The binder covers a patch of a UrcA family protein from Hyphomonadaceae, where several strands lie beside a group of loops. Every structure and outcome here is computed, and none has been confirmed by experiment.

The target's sequence: MMFRFAALFAATALAAMPAAASTLFTAELQTPVEETTRIAAYDAIWICEADTCEAVLNRRTATVRVCKRVVEELGPINAFGTTSDPLTEDEITECNASLN

The starting binder, an antibody Fv: VH: EVQLVESGGGLVQPGGSLRLSCAASGFTFSSYWMNWVRQAPGKGLEWVGEIEDKANDYTTHYAESVKGRFTISRDDSKNSLYLQMNSLKTEDTAVYYCAREVSKFDSNGNLPKGLDPWGQGTTVTVSS VL: DIVMTQTPLSLSVTPGQPASISCKSSQSLLAIIGITFLNWVLQKPGQSPQRLIYEASNRASGVPDRFSGSGSGTDFTLKISRVEAEDVGVYYCMQVLDPFTFGQGTKLEIK

Backbone model:
Amino acid sequence: MMFRFAALFAATALAAMPAAASTLFTAELQTPVEETTRIAAYDAIWICEADTCEAVLNRRTATVRVCKRVVEELGPINAFGTTSDPLTEDEITECNASLN
Amino acid sequence: EVQLVESGGGLVQPGGSLRLSCAASGFTFSSYWMNWVRQAPGKGLEWVGEIEDKANDYTTHYAESVKGRFTISRDDSKNSLYLQMNSLKTEDTAVYYCAREVSKFDSNGNLPKGLDPWGQGTTVTVSS
Amino acid sequence: DIVMTQTPLSLSVTPGQPASISCKSSQSLLAIIGITFLNWVLQKPGQSPQRLIYEASNRASGVPDRFSGSGSGTDFTLKISRVEAEDVGVYYCMQVLDPFTFGQGTKLEIK
Repeated sequence: MMFRFAALFAATALAAMPAAASTLFTAELQTPVEETTRIAAYDAIWICEADTCEAVLNRRTATVRVCKRVVEELGPINAFGTTSDPLTEDEITECNASLN
Repeated sequence: EVQLVESGGGLVQPGGSLRLSCAASGFTFSSYWMNWVRQAPGKGLEWVGEIEDKANDYTTHYAESVKGRFTISRDDSKNSLYLQMNSLKTEDTAVYYCAREVSKFDSNGNLPKGLDPWGQGTTVTVSS
Repeated sequence: DIVMTQTPLSLSVTPGQPASISCKSSQSLLAIIGITFLNWVLQKPGQSPQRLIYEASNRASGVPDRFSGSGSGTDFTLKISRVEAEDVGVYYCMQVLDPFTFGQGTKLEIK
């Protein structure tokens, strides 16, 4: 039963892609994009419009380490984090320093 | 059947401490982020805090109203969530719910992010 | 924190008639990634809360199709096409960005 229903449910799950997404992260670019842009960074796809980029990450906490990996691909930023846990101004400065 | 059962509520004096428990069953507890939400008598719902999974080092986040006084923890081997409440105030009087956070994309590309299910609640009364 | 404002706070409805509850957020809940981070939650008398709607318009499992949600920015609506006695309770909108916040609740009663 489970063996045969697993095969049938596998057919219904062919449209499914597992996704590990937990919290919306936002980055504010120093240099805006001119049109909607998709950028791979920190094992996620960031969607950028104007000066704002967003991705869903499998974490809730924003850290300077995560920020540094993201700016390697996004470029320098003015803000980074989640609604409840944005990086401080000092942390943003530290994050961008990795680009020098 | 997915179930969450809170316990440990009771009457406590201001400045006191209390530890709530939430027993989980019917799902892989260790794979989910868990939340505490409270409801003061005759009032609406207020998020208290959350704890992430092991892959995120069990990181916790708290509402400003409880930060520094409340500590959320979990024991994945016991399928249990805990809320340690210290320095209790009369405004902490509430029914406390544990809730499972759903935060992964489903097979249709929807993100059903939110709290589902909720437990039955346990009552905490802080009174002198 | 994102402030969620519900109207009305109380609503008395004749059985079989429609009901509508509005919710407004202090900032947009529509992300650039195309997700709207809004839930509706029902707390029936003497019960714990239960999720009704996610992503502003998607019904949770087991929720009757007389419940429908709409909105995508800062203005959201929950509609019940034909109110039944089992629908009494307090309805909350809830934003699920972070941290989670709730509206004040709308108490639905049968008159």

Each chain is numbered sequentially. H: and L: mark the binder's heavy and light chains, and target residues have no prefix. At the start, H:Trp33 and several acidic side chains surround Arg60, in a target loop, while CDR-L1 rests on the strands around Leu24 and Ile47.

## Variant 1: H:107 and L:31

With threonine in place of H:Ser107 in CDR-H3 and valine in place of L:Ala31 in CDR-L1, the design ranks lower. The serine only grazes Ala15, and threonine finds no lasting partner. Valine keeps alanine's contact with Leu24 but also reaches Glu54, possibly crowding a charged group with a nonpolar one. The starting design remains our baseline.

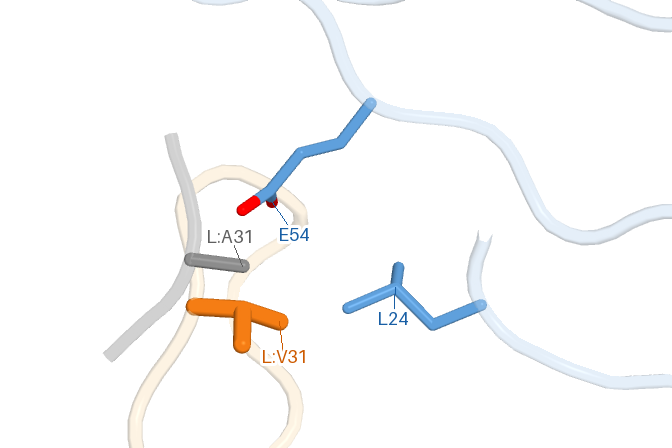
Valine in place of L:Ala31 near Leu24 and Glu54, with the old side chain gray, the new one orange and target residues blue. These views use one predicted model apiece and draw its polar contacts as dashes; some don't hold up in repeat predictions, and the text doesn't count them.

## Variant 2: H:104 and L:99

Serine in place of H:Lys104 in CDR-H3 and phenylalanine in place of L:Pro99 in CDR-L3 make the modelled interaction stronger. Both old residues only skim the target. Serine now hydrogen-bonds to the Ala19 backbone, and phenylalanine lies against Arg60, whose flat charged group suits an aromatic ring. Either contact may outweigh the loss of L:Asp98's salt bridge to Arg60. Both edits enter the baseline.

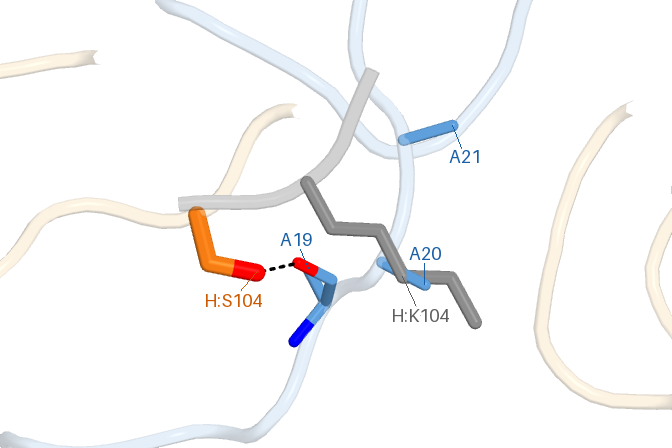
Serine in place of H:Lys104, beside Ala19, Ala20 and Ala21.

## Variant 3: H:102 and L:100

Next come threonine in place of H:Val102 in CDR-H3 and arginine in place of L:Phe100 in CDR-L3. Computed binding goes down sharply. Threonine, like valine, just brushes Ala20. The arginine turns a faint contact with Arg60 into a meeting of positive charges, and the binder shifts. Repulsion is the likely cause.

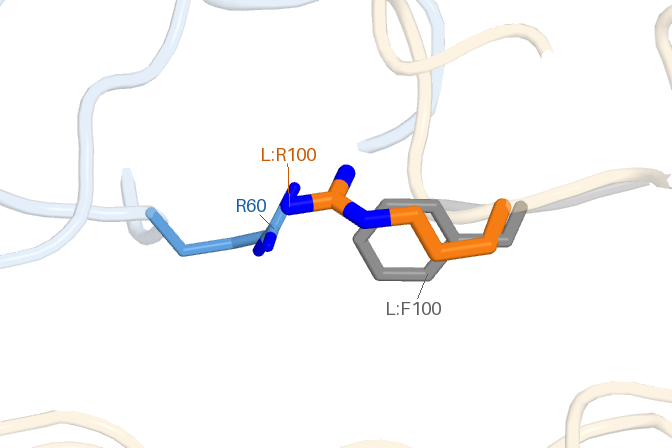
Arginine in place of L:Phe100, near Arg60.

## Variant 4: H:101 and L:32

Glutamine in place of H:Glu101 in CDR-H3, with methionine in place of L:Ile32 in CDR-L1, is predicted to destabilize the complex. Glutamate's salt bridge to Arg60 becomes a hydrogen bond. Methionine keeps isoleucine's strand contacts and adds Cys48, although neighbouring L:Ile33 loses its backbone hydrogen bond to Glu54. The missing charge is a plausible cause, but either edit could contribute.

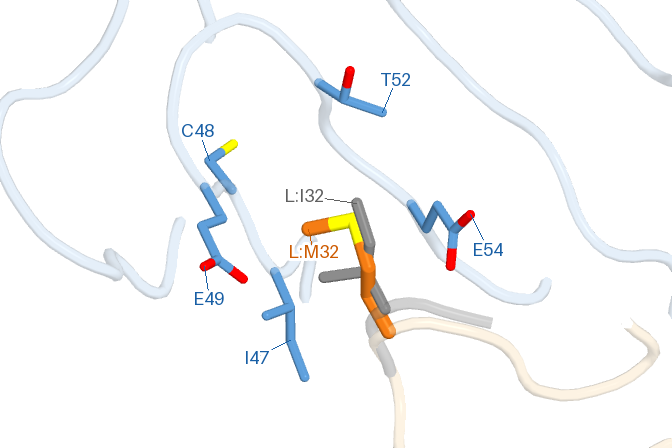
Methionine in place of L:Ile32, among Ile47, Cys48, Glu49, Thr52 and Glu54.

## Variant 5: H:101 and L:31

Put aspartate in place of both H:Glu101 and L:Ala31, and the variant is expected to be a much weaker binder. The shorter heavy-chain acid still forms a salt bridge with Arg60. The light-chain aspartate still touches Leu24, but brings a negative charge close to Glu54, which probably repels it. L:Ile33 again loses its backbone bond there.

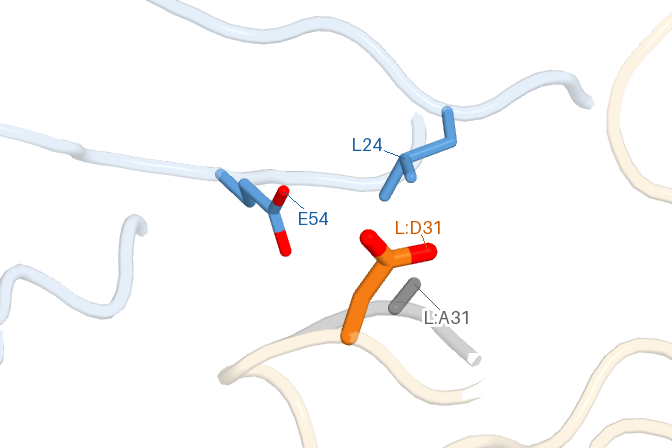
Aspartate in place of L:Ala31, with Leu24 and Glu54.

## Variant 6: H:32 and L:99

A variant with histidine in place of H:Tyr32 in CDR-H1 and proline in place of L:Phe99 ranks lower. Histidine gives up tyrosine's contact with Ala20, proline touches Ser84 instead of Arg60, and the binder moves. This fits a useful role for the phenylalanine ring, though the two losses cannot be separated here.

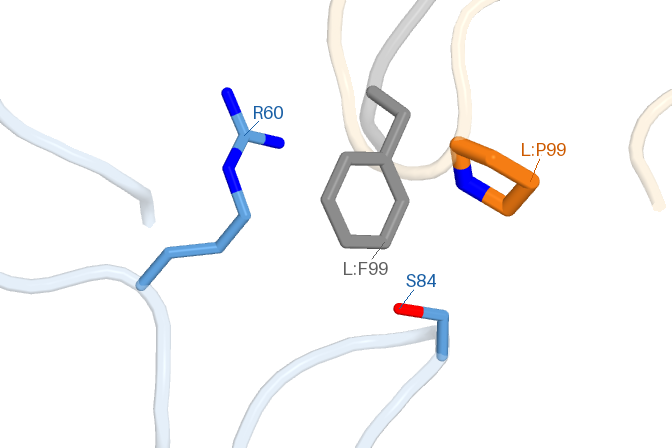
Proline in place of L:Phe99, with Arg60 and Ser84.

## Variant 7: H:105 and L:60

With tyrosine in place of H:Phe105 in CDR-H3 and leucine in place of L:Ala60 in CDR-L2, computed binding goes up. Either ring rests on Val56, neither light-chain residue steadily touches the target, and H:Ser103 loses a hydrogen bond to the Ser22 backbone. The contacts do not explain this gain. Both edits are carried forward.

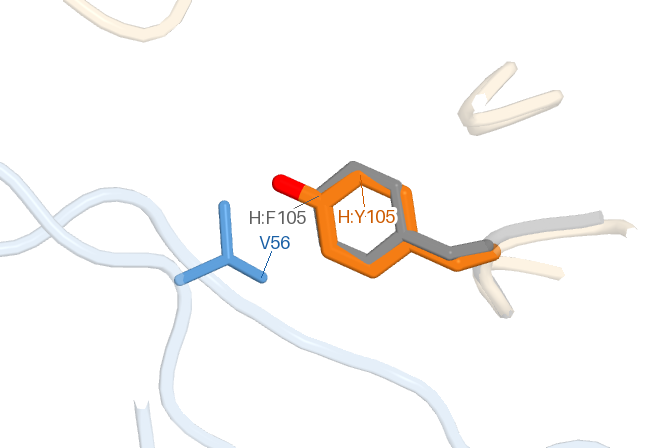
Tyrosine in place of H:Phe105, beside Val56.

## Variant 8: H:31 and H:32

In CDR-H1, aspartate in place of H:Ser31 and histidine in place of H:Tyr32 leave the modelled interaction about the same. Serine's glancing contact with Ala20 disappears, and neither new residue settles against the target. In this baseline the tyrosine has no steady contact either, so there is probably little to lose. Neither edit is kept.

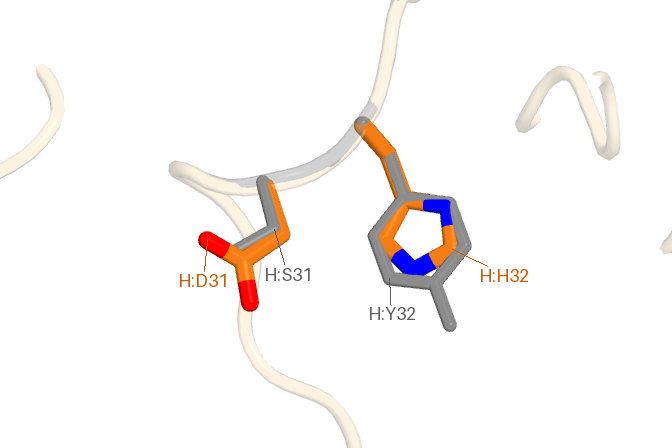
Aspartate in place of H:Ser31 and histidine in place of H:Tyr32, with the old binder overlaid on the new pose and no target residue close enough to draw.

## Variant 9: H:103 and L:33

Now take glutamine in place of H:Ser103 in CDR-H3 and valine in place of L:Ile33 in CDR-L1. The modelled interaction gets weaker. Serine sits against Ala21 and hydrogen-bonds to Ser22, whereas the longer glutamine meets Ala20 instead. Valine holds on to Ile47 and Glu54 but, being a carbon smaller, no longer reaches Leu24. Either loss could matter.

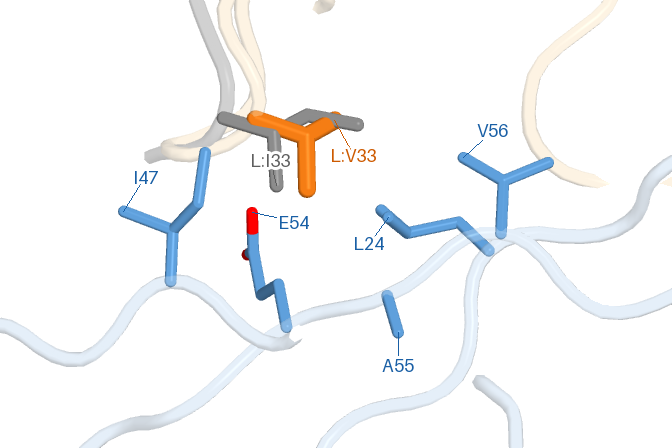
Valine in place of L:Ile33, near Leu24, Ile47 and Glu54 through Val56.

## Variant 10: H:103 and H:104

Glycine in place of H:Ser103 and lysine in place of H:Ser104 are together predicted to stabilize the complex. Glycine sheds serine's packing but hydrogen-bonds to Ser22 through its backbone. The restored lysine lies against Ala19, which serine only grazes in this baseline. Elsewhere, Arg4 gains a hydrogen bond with the H:Gly109 backbone and a salt bridge with L:Glu55, perhaps because glycine lets CDR-H3 settle differently. This becomes the baseline.

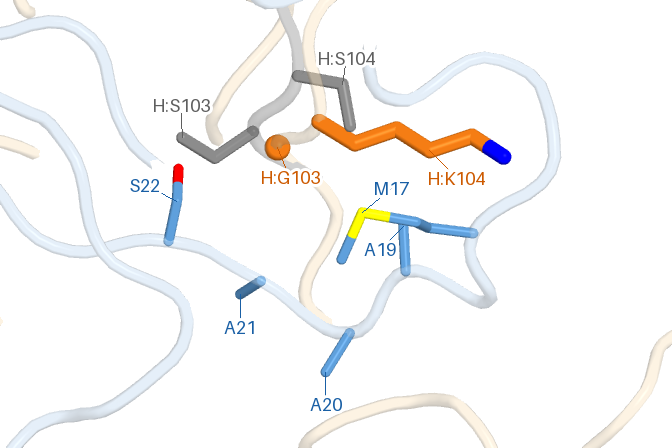
Glycine in place of H:Ser103 and lysine in place of H:Ser104, alongside Met17 and Ala19 through Ser22.

## Variant 11: H:33 and H:50

With valine in place of H:Trp33 in CDR-H1 and histidine in place of H:Glu50 in CDR-H2, the design ranks far lower. Tryptophan spans two target stretches, Ala20 to Ser22 and Asn58 to Arg60, while valine reaches only Ala21. Histidine loses glutamate's salt bridge to Arg60, and the bonds to Arg4 go too. Removing both cover and countercharge from Arg60 probably explains much of the drop.

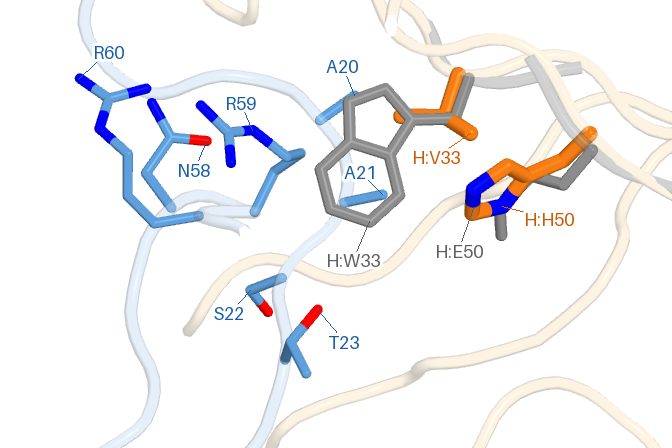
Valine in place of H:Trp33 and histidine in place of H:Glu50, with Ala20 through Thr23 and Asn58 through Arg60.

## Variant 12: H:33 and L:31

What about tyrosine in place of H:Trp33 and serine in place of L:Ala31? Computed binding is essentially unchanged. Tyrosine covers less than tryptophan, touching Ala21, but its hydrogen bonds to the backbones of Asn58 and Arg59 may compensate. Serine, small and uncharged like alanine, keeps the Leu24 contact. The baseline stands.

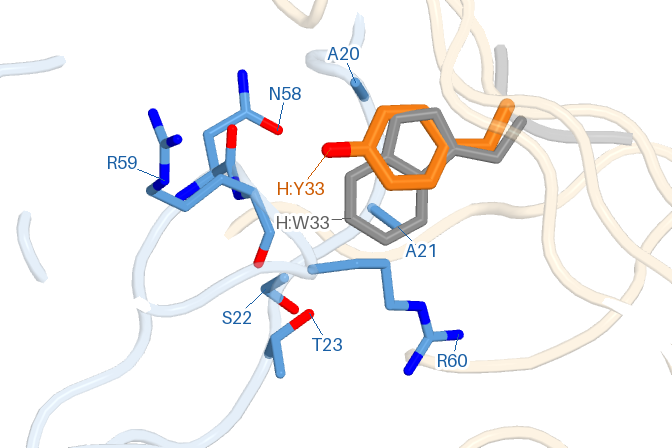
Tyrosine in place of H:Trp33, near Ala20 through Thr23 and Asn58 through Arg60.

## Variant 13: H:52 and L:98

A design carrying asparagine in place of H:Glu52 in CDR-H2 and lysine in place of L:Asp98 in CDR-L3 is expected to be a weaker binder. Asparagine still touches Arg60 but lacks glutamate's hydrogen bond to its backbone. Lysine merely leans on Ser84, where aspartate hydrogen-bonds to it and touches Thr83. Losing these bonds, and two acids near an arginine-bearing loop, may account for the result.

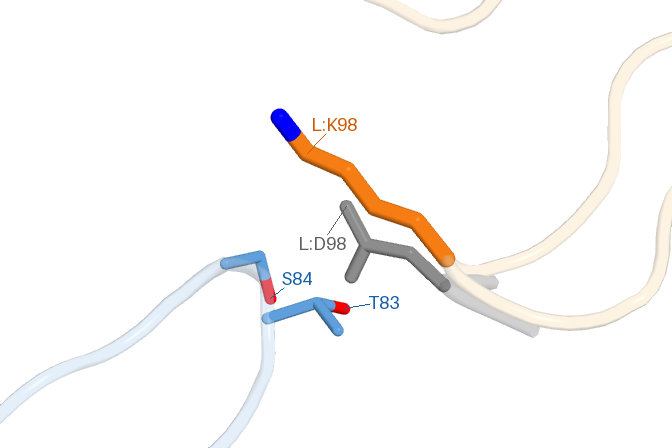
Lysine in place of L:Asp98, beside Thr83 and Ser84.

## Variant 14: H:52 and H:101

With tyrosine in place of H:Glu52 and glutamine in place of H:Glu101, the modelled interaction gets much weaker. Tyrosine trades glutamate's bond to the Arg60 backbone for another hydrogen bond to that residue. Glutamine stays against Ala21 but loses the salt bridge, and H:Asn56 loses its contacts with Asn58 and Arg59. Neutral polar groups seem poor substitutes for acids here.

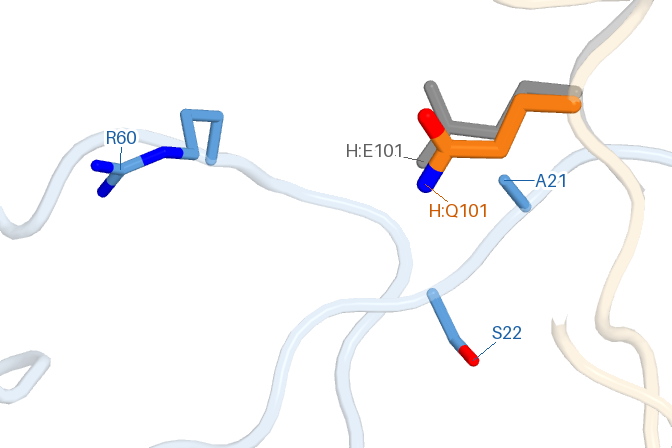
Glutamine in place of H:Glu101, with Ala21, Ser22 and Arg60.

## Variant 15: H:53 and H:110

Isoleucine in place of H:Asp53 in CDR-H2 and glutamine in place of H:Asn110 in CDR-H3 are predicted to destabilize the complex greatly. Isoleucine, like aspartate, only brushes Ala20, and glutamine loses asparagine's faint contact with Arg4. Yet the binder shifts, and Arg4 loses its bonds to H:Gly109 and L:Glu55. The direct contacts hardly explain so large an effect, so the original residues may help shape their loops.

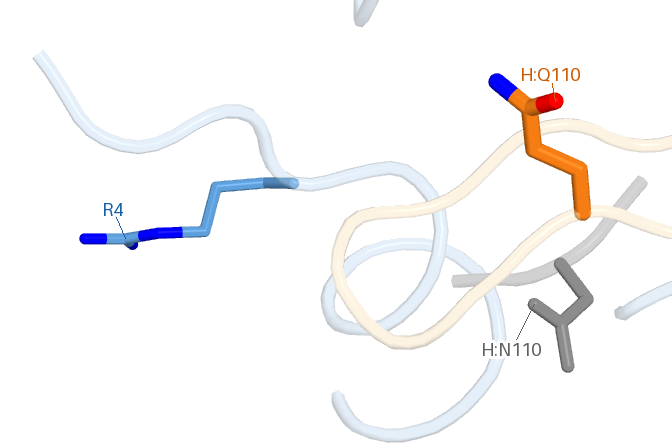
Glutamine in place of H:Asn110, with Arg4.

## What this target wants

The best design is variant 10, which ranks far higher than the start. It carries glycine in place of H:Ser103, tyrosine in place of H:Phe105, leucine in place of L:Ala60 and phenylalanine in place of L:Pro99.

Its sequence: VH: EVQLVESGGGLVQPGGSLRLSCAASGFTFSSYWMNWVRQAPGKGLEWVGEIEDKANDYTTHYAESVKGRFTISRDDSKNSLYLQMNSLKTEDTAVYYCAREVGKYDSNGNLPKGLDPWGQGTTVTVSS VL: DIVMTQTPLSLSVTPGQPASISCKSSQSLLAIIGITFLNWVLQKPGQSPQRLIYEASNRLSGVPDRFSGSGSGTDFTLKISRVEAEDVGVYYCMQVLDFFTFGQGTKLEIK

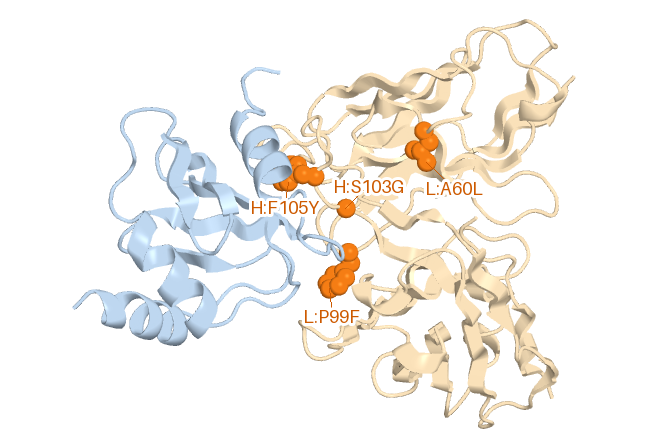
The whole final complex, with the target pale blue, the binder pale orange and side chains that differ from the start as orange spheres.

Because the edits come in pairs, preferences at single positions remain inferences. Above all, the predictions favor an acidic, aromatic pocket around Arg60: glutamates at H:50, H:52 and H:101, tryptophan or tyrosine at H:33, and phenylalanine at L:99. Nearby, they favor aspartate at L:98, bonded to Ser84.

On the strands, they favor isoleucines at L:32 and L:33 and a small, uncharged residue at L:31. In CDR-H3, they favor glycine at H:103 beside lysine at H:104, with tyrosine at H:105 against Val56 and a pose that lets H:Gly109 and L:Glu55 reach Arg4.

The predictions argue against added positive charge beside Arg60, negative charge beside Glu54, neutralizing the pocket's acids, or shrinking H:33 to a small aliphatic side chain. They also favor leaving H:Asp53 and H:Asn110 alone, however lightly those two touch the target.